# Shaping a minibinder against holo-[acyl-carrier-protein] synthase

A tryptophan sits among phenylalanines, arginines and glutamates at a largely helical site on holo-[acyl-carrier-protein] synthase from Ideonella, the target of this 83-residue minibinder. Every structure and binding outcome here was computed rather than measured.

Target sequence, possibly a single domain: MMSALQIDPQWVAQALPGQRLCAGIDTVALSSLRESLSAFGPRFVQRLFTAQEQAVAAESTDGGVERLAARFAAKEAVIKAFGLSEVGVDWRDIEVWRTPSGAPELRLHGRAWAHAQALGVRSMTLSMSHDGDQACALVVALAEGPIKP

Starting binder: QSLEELRAKVRELIKELREKFSSDGEFAIFLSFLRRSIPNDEEIAEEIIEELEEMLEAAEENDEEAFKEAAERFFDLLDAPDQ

Predicted complex (target, then binder):
Amino acid sequence: MMSALQIDPQWVAQALPGQRLCAGIDTVALSSLRESLSAFGPRFVQRLFTAQEQAVAAESTDGGVERLAARFAAKEAVIKAFGLSEVGVDWRDIEVWRTPSGAPELRLHGRAWAHAQALGVRSMTLSMSHDGDQACALVVALAEGPIKP
Amino acid sequence: QSLEELRAKVRELIKELREKFSSDGEFAIFLSFLRRSIPNDEEIAEEIIEELEEMLEAAEENDEEAFKEAAERFFDLLDAPDQ
Repeated sequence: MMSALQIDPQWVAQALPGQRLCAGIDTVALSSLRESLSAFGPRFVQRLFTAQEQAVAAESTDGGVERLAARFAAKEAVIKAFGLSEVGVDWRDIEVWRTPSGAPELRLHGRAWAHAQALGVRSMTLSMSHDGDQACALVVALAEGPIKP
Repeated sequence: QSLEELRAKVRELIKELREKFSSDGEFAIFLSFLRRSIPNDEEIAEEIIEELEEMLEAAEENDEEAFKEAAERFFDLLDAPDQ
């Protein structure tokens, strides 16, 4: 049974009147990621994922492709949610961090962070799931300030 | 050529490359990576265009090794120190 993408109700409850919602979703085929990583080697892995993200994947006895695929989907979801397609961000500037409780948390750096600040983003939440050959991620954020064209 | 003109050319070449390959397969994630790798420096943008043109030529000739060699040089350009 495929796990559903779920957003923490307590995060939803923090929304205040006047805040804007930004959301993005993406899916990634595990087989496509596996094949691309094999075709282009470790430099490609290092260009897509931070050392921490690679370390989390390495904890899996199966090489962690599902963990990397979910993280790639999360990065794509952020790009969609914040309109970063044309900005030219470093993929490692969109980082899925593991909190001490083991839960995933988005951390933005560099140009991705600067753009999120310009949009007035105040908080973000992430849900990731995988089933079979598909990984998916949903990113939802609350933002303040004027809507920009 | 202005930076924005160079960025537009980068986007055009990436679009052409994506049209040469299926949306799922060996190169799919690399092509998604390219789509988001829009340069913010004129000199880097000019060098990236050269490598994208070499990738496109390699794709047209079905030369996988030449394609991967151009991709390696592309990675070198993205790895240049820029904080």

The binder's second helix and the loop before it lay against the target's W91 and a stretch running from S32 to L48. Its fourth helix faced target F40, R43 and R47, while its first reached target E86. Each step made substitutions in the current lead, the best binder so far, beginning with the starting design.

## Step 1: F33I/L78Y

F33I/L78Y left the predicted hold on the target looser. Binder F33, in helix 2, had packed against target F44, R47, L48 and W91, and the smaller isoleucine no longer reached R47. In helix 4, tyrosine traded L78's contacts with R47 for packing and a hydrogen bond with target W91. Losing R47 at both positions may have hurt, and the pair was dropped.

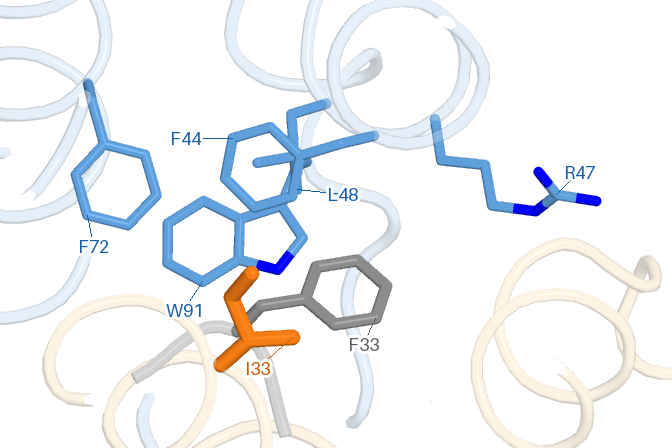
F33I, with the old side chain gray, the new one orange, and target F44, R47, L48, F72 and W91 blue. Dashes in these pictures mark polar contacts in a single prediction; a bond that most other predictions lack is treated as absent in the text.

## Step 2: R36W/F75L

Versus the current lead, R36W/F75L was predicted to bind about equally well. Tryptophan kept helix 2 against target I79, S85 and W91 but gave up the arginine's salt bridge to E76 and hydrogen bond to S85. In helix 4, binder L75 packed on target F40 and F44 instead of R43 and F44. The lead stayed unchanged.

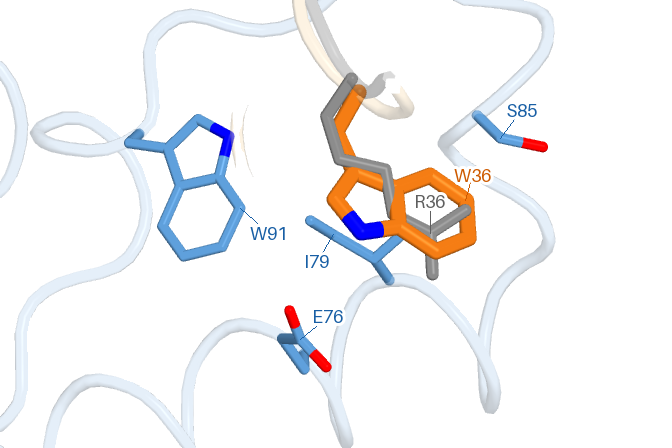
R36W beside target E76, I79, S85 and W91.

## Step 3: D76S

Introducing D76S gave tighter predicted binding, and it was carried forward. This helix 4 position exchanged a salt bridge with target R43 for a hydrogen bond, and binder F75 gained packing on target F40. Binder E72 and D79 had also paired with R43, so the aspartate may have crowded the area with negative charge.

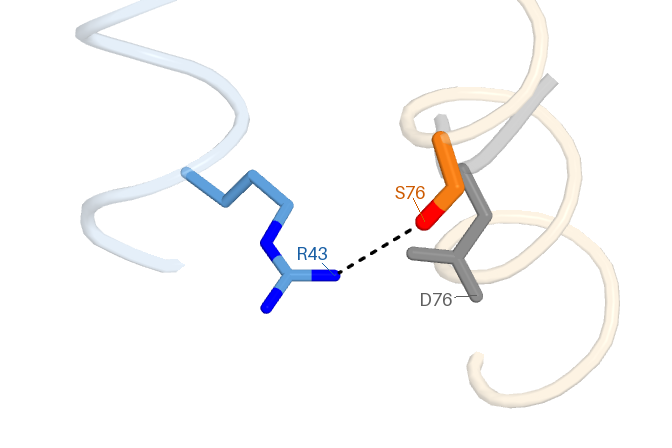
D76S beside target R43.

## Step 4: F67Y/E72G

F67Y/E72G likely made a far poorer binder, and no reliable bound arrangement emerged. In helix 4, F67 had packed on target F40 and E72 had paired with target R43. Tyrosine adds a polar hydroxyl, while glycine removes the charge and tends to weaken helices, so either could have been responsible.

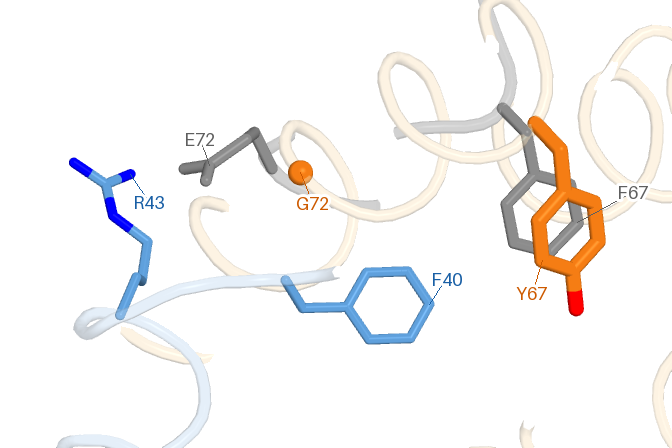
F67Y/E72G with target F40 and R43.

## Step 5: G25Y/F27I

G25Y/F27I left the predicted hold far looser, with the binder's placement uncertain. In the loop before helix 2, G25 had only grazed target S32, E35 and S36, while F27 rested on F40. The loop may have needed glycine's small size, the phenylalanine ring, or both.

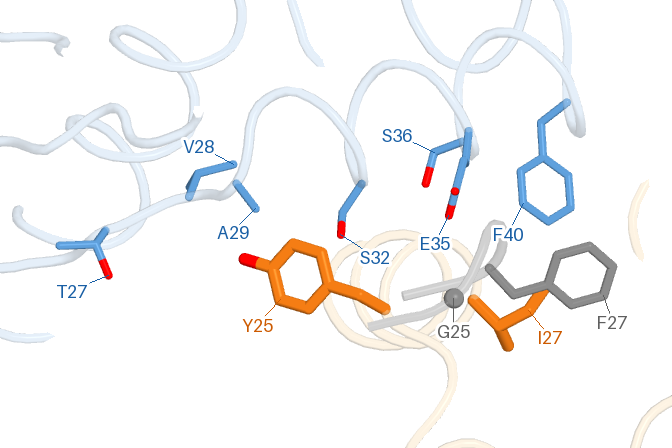
G25Y/F27I near target S32, E35, S36 and F40.

## Step 6: E26G

Against the current lead, E26G was predicted to bind far worse. Glycine still made backbone hydrogen bonds to target E35 and S36, but the glutamate's packing on A39 vanished, as did binder I29's hydrogen bond to S36. Placed next to binder G25, another glycine may have made the loop too flexible.

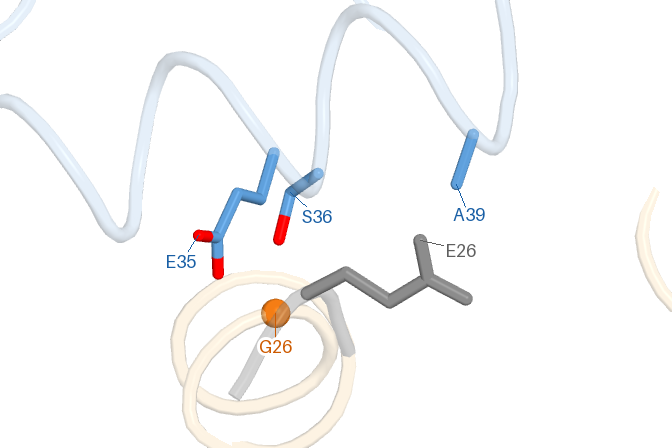
E26G beside target E35, S36 and A39.

## Step 7: I29H

With I29H, predicted binding became much looser. Histidine, in helix 2, kept the isoleucine's packing on target S32, L33, S36 and F72 and hydrogen-bonded to S32, but lost the backbone bond to S36. A flat, polar ring probably suited this partly greasy spot less well than a branched hydrocarbon.

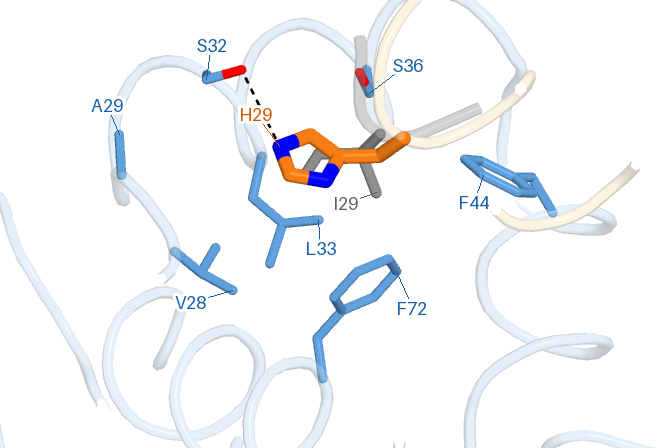
I29H among target residues including S32, L33, S36 and F72.

## Step 8: F33A/F67H

F33A/F67H was expected to make a much poorer binder, and no dependable complex was modelled. Alanine removed the ring that had lain against target F44, R47, L48 and W91, while histidine put polarity where binder F67 had met target F40. Both plausibly eroded hydrophobic packing, but their effects could not be separated.

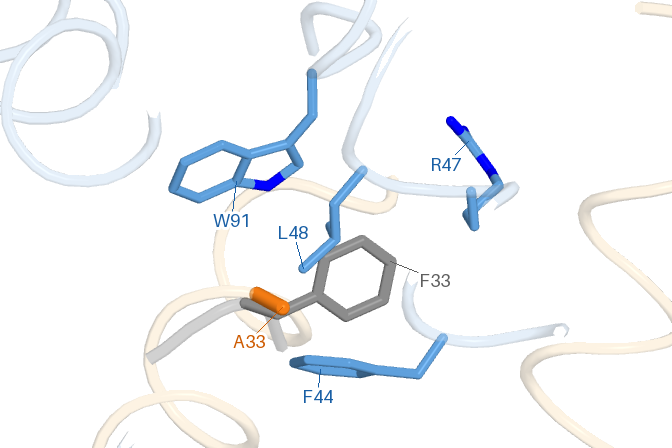
F33A with target F44, R47, L48 and W91.

## Step 9: F30M

F30M loosened the predicted hold sharply. Methionine, in helix 2, packed on target F40 and F44 just as phenylalanine had, so the contacts offered little explanation. A rigid ring may fit these aromatic neighbors better than a flexible chain.

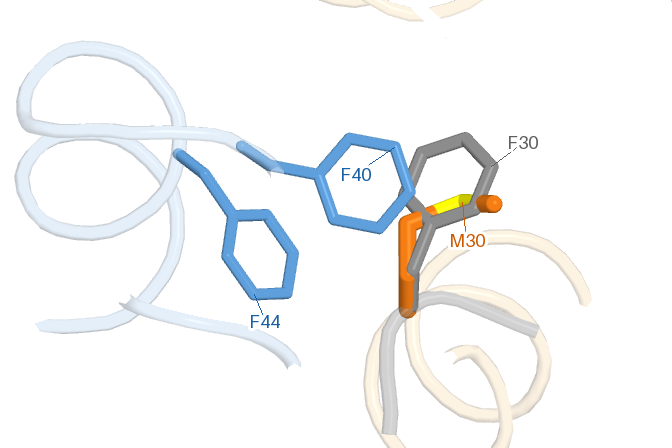
F30M against target F40 and F44.

## Step 10: F27W/K68Y

Compared with the current lead, F27W/K68Y was predicted to bind far worse. The loop tryptophan still touched target F40, and the helix 4 tyrosine kept the lysine's contacts with A39 and F40. However, binder E26 and I29 each lost a backbone hydrogen bond to target S36, suggesting that the added bulk shifted the binder.

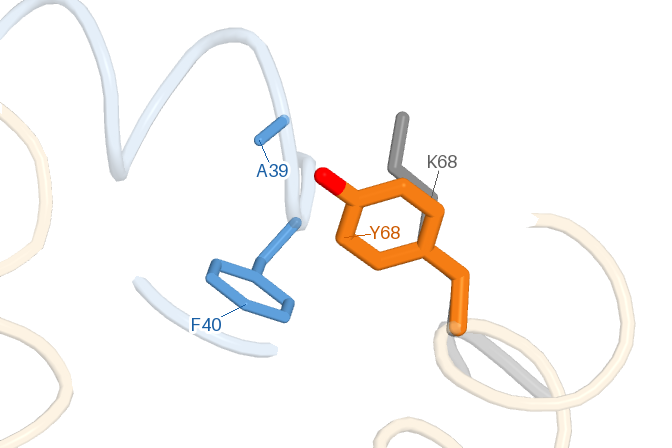
K68Y beside target A39 and F40.

## Step 11: R7E/G25K

Introducing R7E/G25K gave far looser predicted binding and no trustworthy placement. Binder R7, in helix 1, had hydrogen-bonded to the backbone of target E86, and glutamate reversed the charge beside that acidic residue. Lysine added a long side chain where G25 had skimmed the surface. Either change could have done the damage.

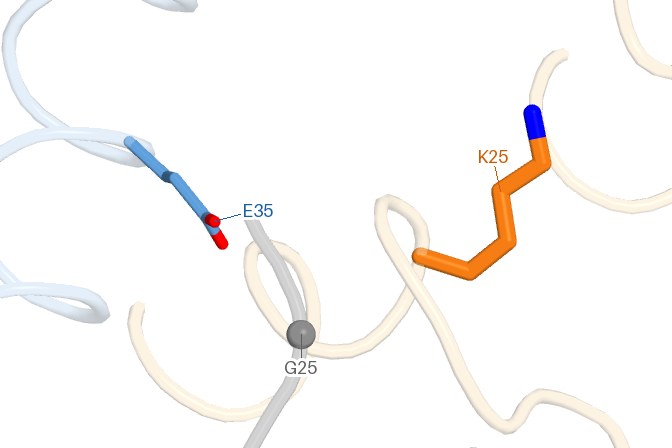
G25K near target E35, with the variant laid onto the earlier design's pose.

## Step 12: I29F

I29F likely produced a far poorer binder. Phenylalanine extended the isoleucine's packing to target V28, F44 and L48, yet its backbone hydrogen bond moved from S36 to S32, and binder E26 lost a bond to S36 too. As with histidine, a ring here seemed to disturb the fit, however much it touched.

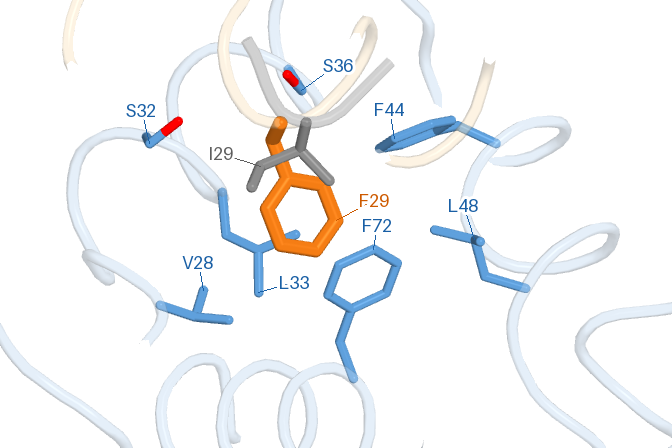
I29F among target V28, S32, L33, S36, F44, L48 and F72.

## Step 13: R35F

R35F left the predicted hold much looser. In the current lead, this helix 2 arginine formed a salt bridge with target E76, whereas phenylalanine found no lasting partner. Losing that charge pairing probably accounted for much of the drop.

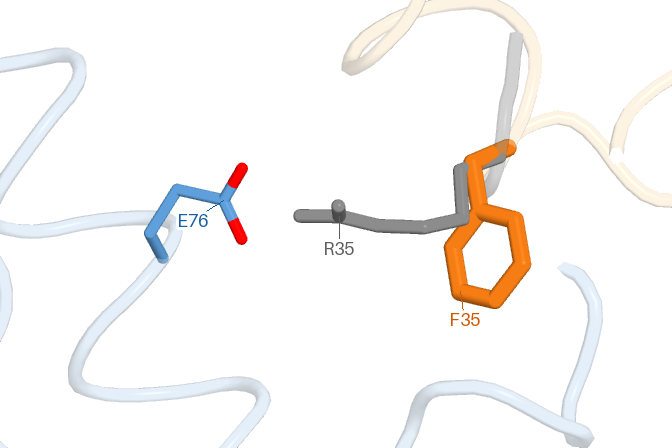
R35F near target E76.

## Step 14: R36L/F75L

Versus the current lead, R36L/F75L was predicted to bind better, and both substitutions were kept. Binder L36 gave up the arginine's polar bonds to target E76 and S85, but retained packing on I79, S85 and W91 and added V89. Binder L75 stayed on target R43, F44 and R47 while leaving F40. F75L had also appeared in step 2, hinting that leucine suited the hydrophobic surroundings of position 36 better than tryptophan, although that earlier design lacked D76S.

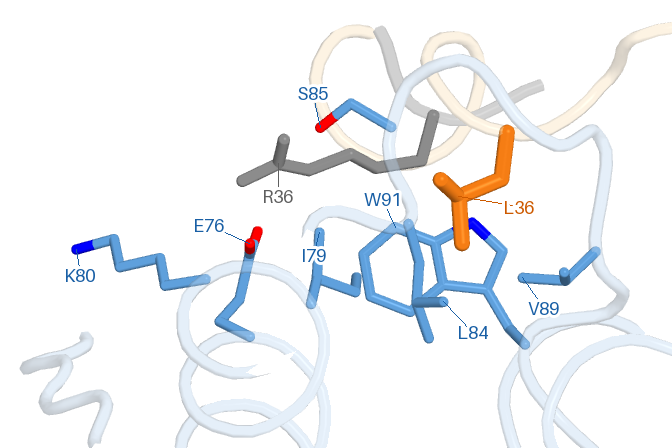
R36L among target residues including E76, I79, S85, V89 and W91.

## Step 15: A28P/I38R

With A28P/I38R, predicted binding held roughly steady, and the pair was not kept. At the start of helix 2, proline brushed target S32 and E35 where alanine had brushed S36. The loop arginine preserved I38's packing on target G88 but brought a like charge near R111. Both positions seemed peripheral enough to tolerate these changes.

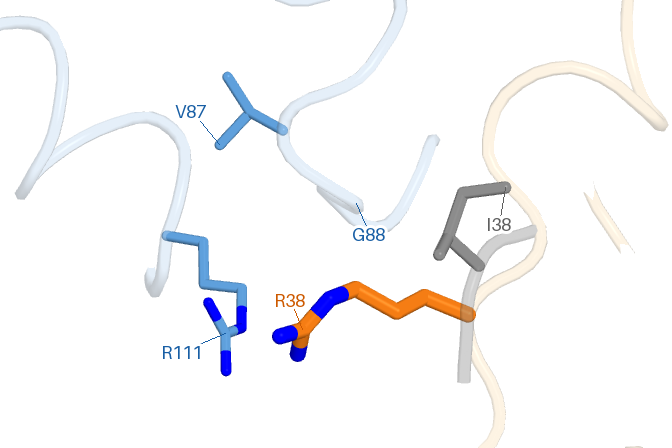
I38R beside target V87, G88 and R111.

## Step 16: K68I/E72D

K68I/E72D likely made a better binder and became the current lead. In helix 4, isoleucine packed on target F40 where lysine had touched A39, and the shorter aspartate preserved the salt bridge to R43. Binder F27 and F30 gained backbone hydrogen bonds to target E35 and S36, respectively, as E26 lost its own. Extra hydrophobic cover for F40 may have helped, though neither substitution was tested alone.

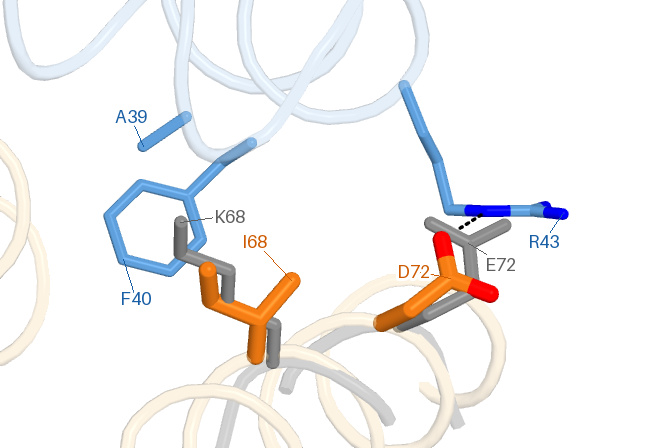
K68I/E72D with target A39, F40 and R43.

## The resulting design

The best design overall carried R36L/K68I/E72D/F75L/D76S. Its interface was modelled with confidence, and it was predicted to bind far better than the starting binder.

Final binder: QSLEELRAKVRELIKELREKFSSDGEFAIFLSFLRLSIPNDEEIAEEIIEELEEMLEAAEENDEEAFIEAADRFLSLLDAPDQ

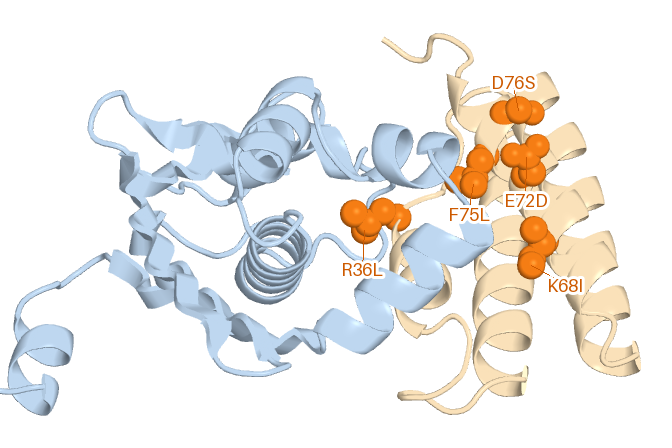
The final complex, with the target pale blue, the binder pale orange, and side chains that differ from the start as orange spheres.

## What this target wants

The predictions favored a hydrophobic center spanning target F40, F44 and W91. Binder position 29 did best with isoleucine and position 30 with phenylalanine. Phenylalanines at 27, 33 and 67 belonged to every lead, though none was changed alone. Aliphatic side chains at 36, 68 and 75 came with the improving pairs.

Around that center, the predictions favored complementary charges: binder R35 against target E76, R11 against E86, D72 and D79 against R43, D79 against R47, and D82 against R111. Of these, only R35 was tested alone. More salt bridges were not always better, since neutral serine was preferred to aspartate at binder position 76.

The predictions argued against rings at binder position 29, methionine at 30, glycine at 26 and phenylalanine at 35, and less directly against bulky replacements for G25. They generally favored keeping the binder's backbone hydrogen-bonded along target E35 and S36.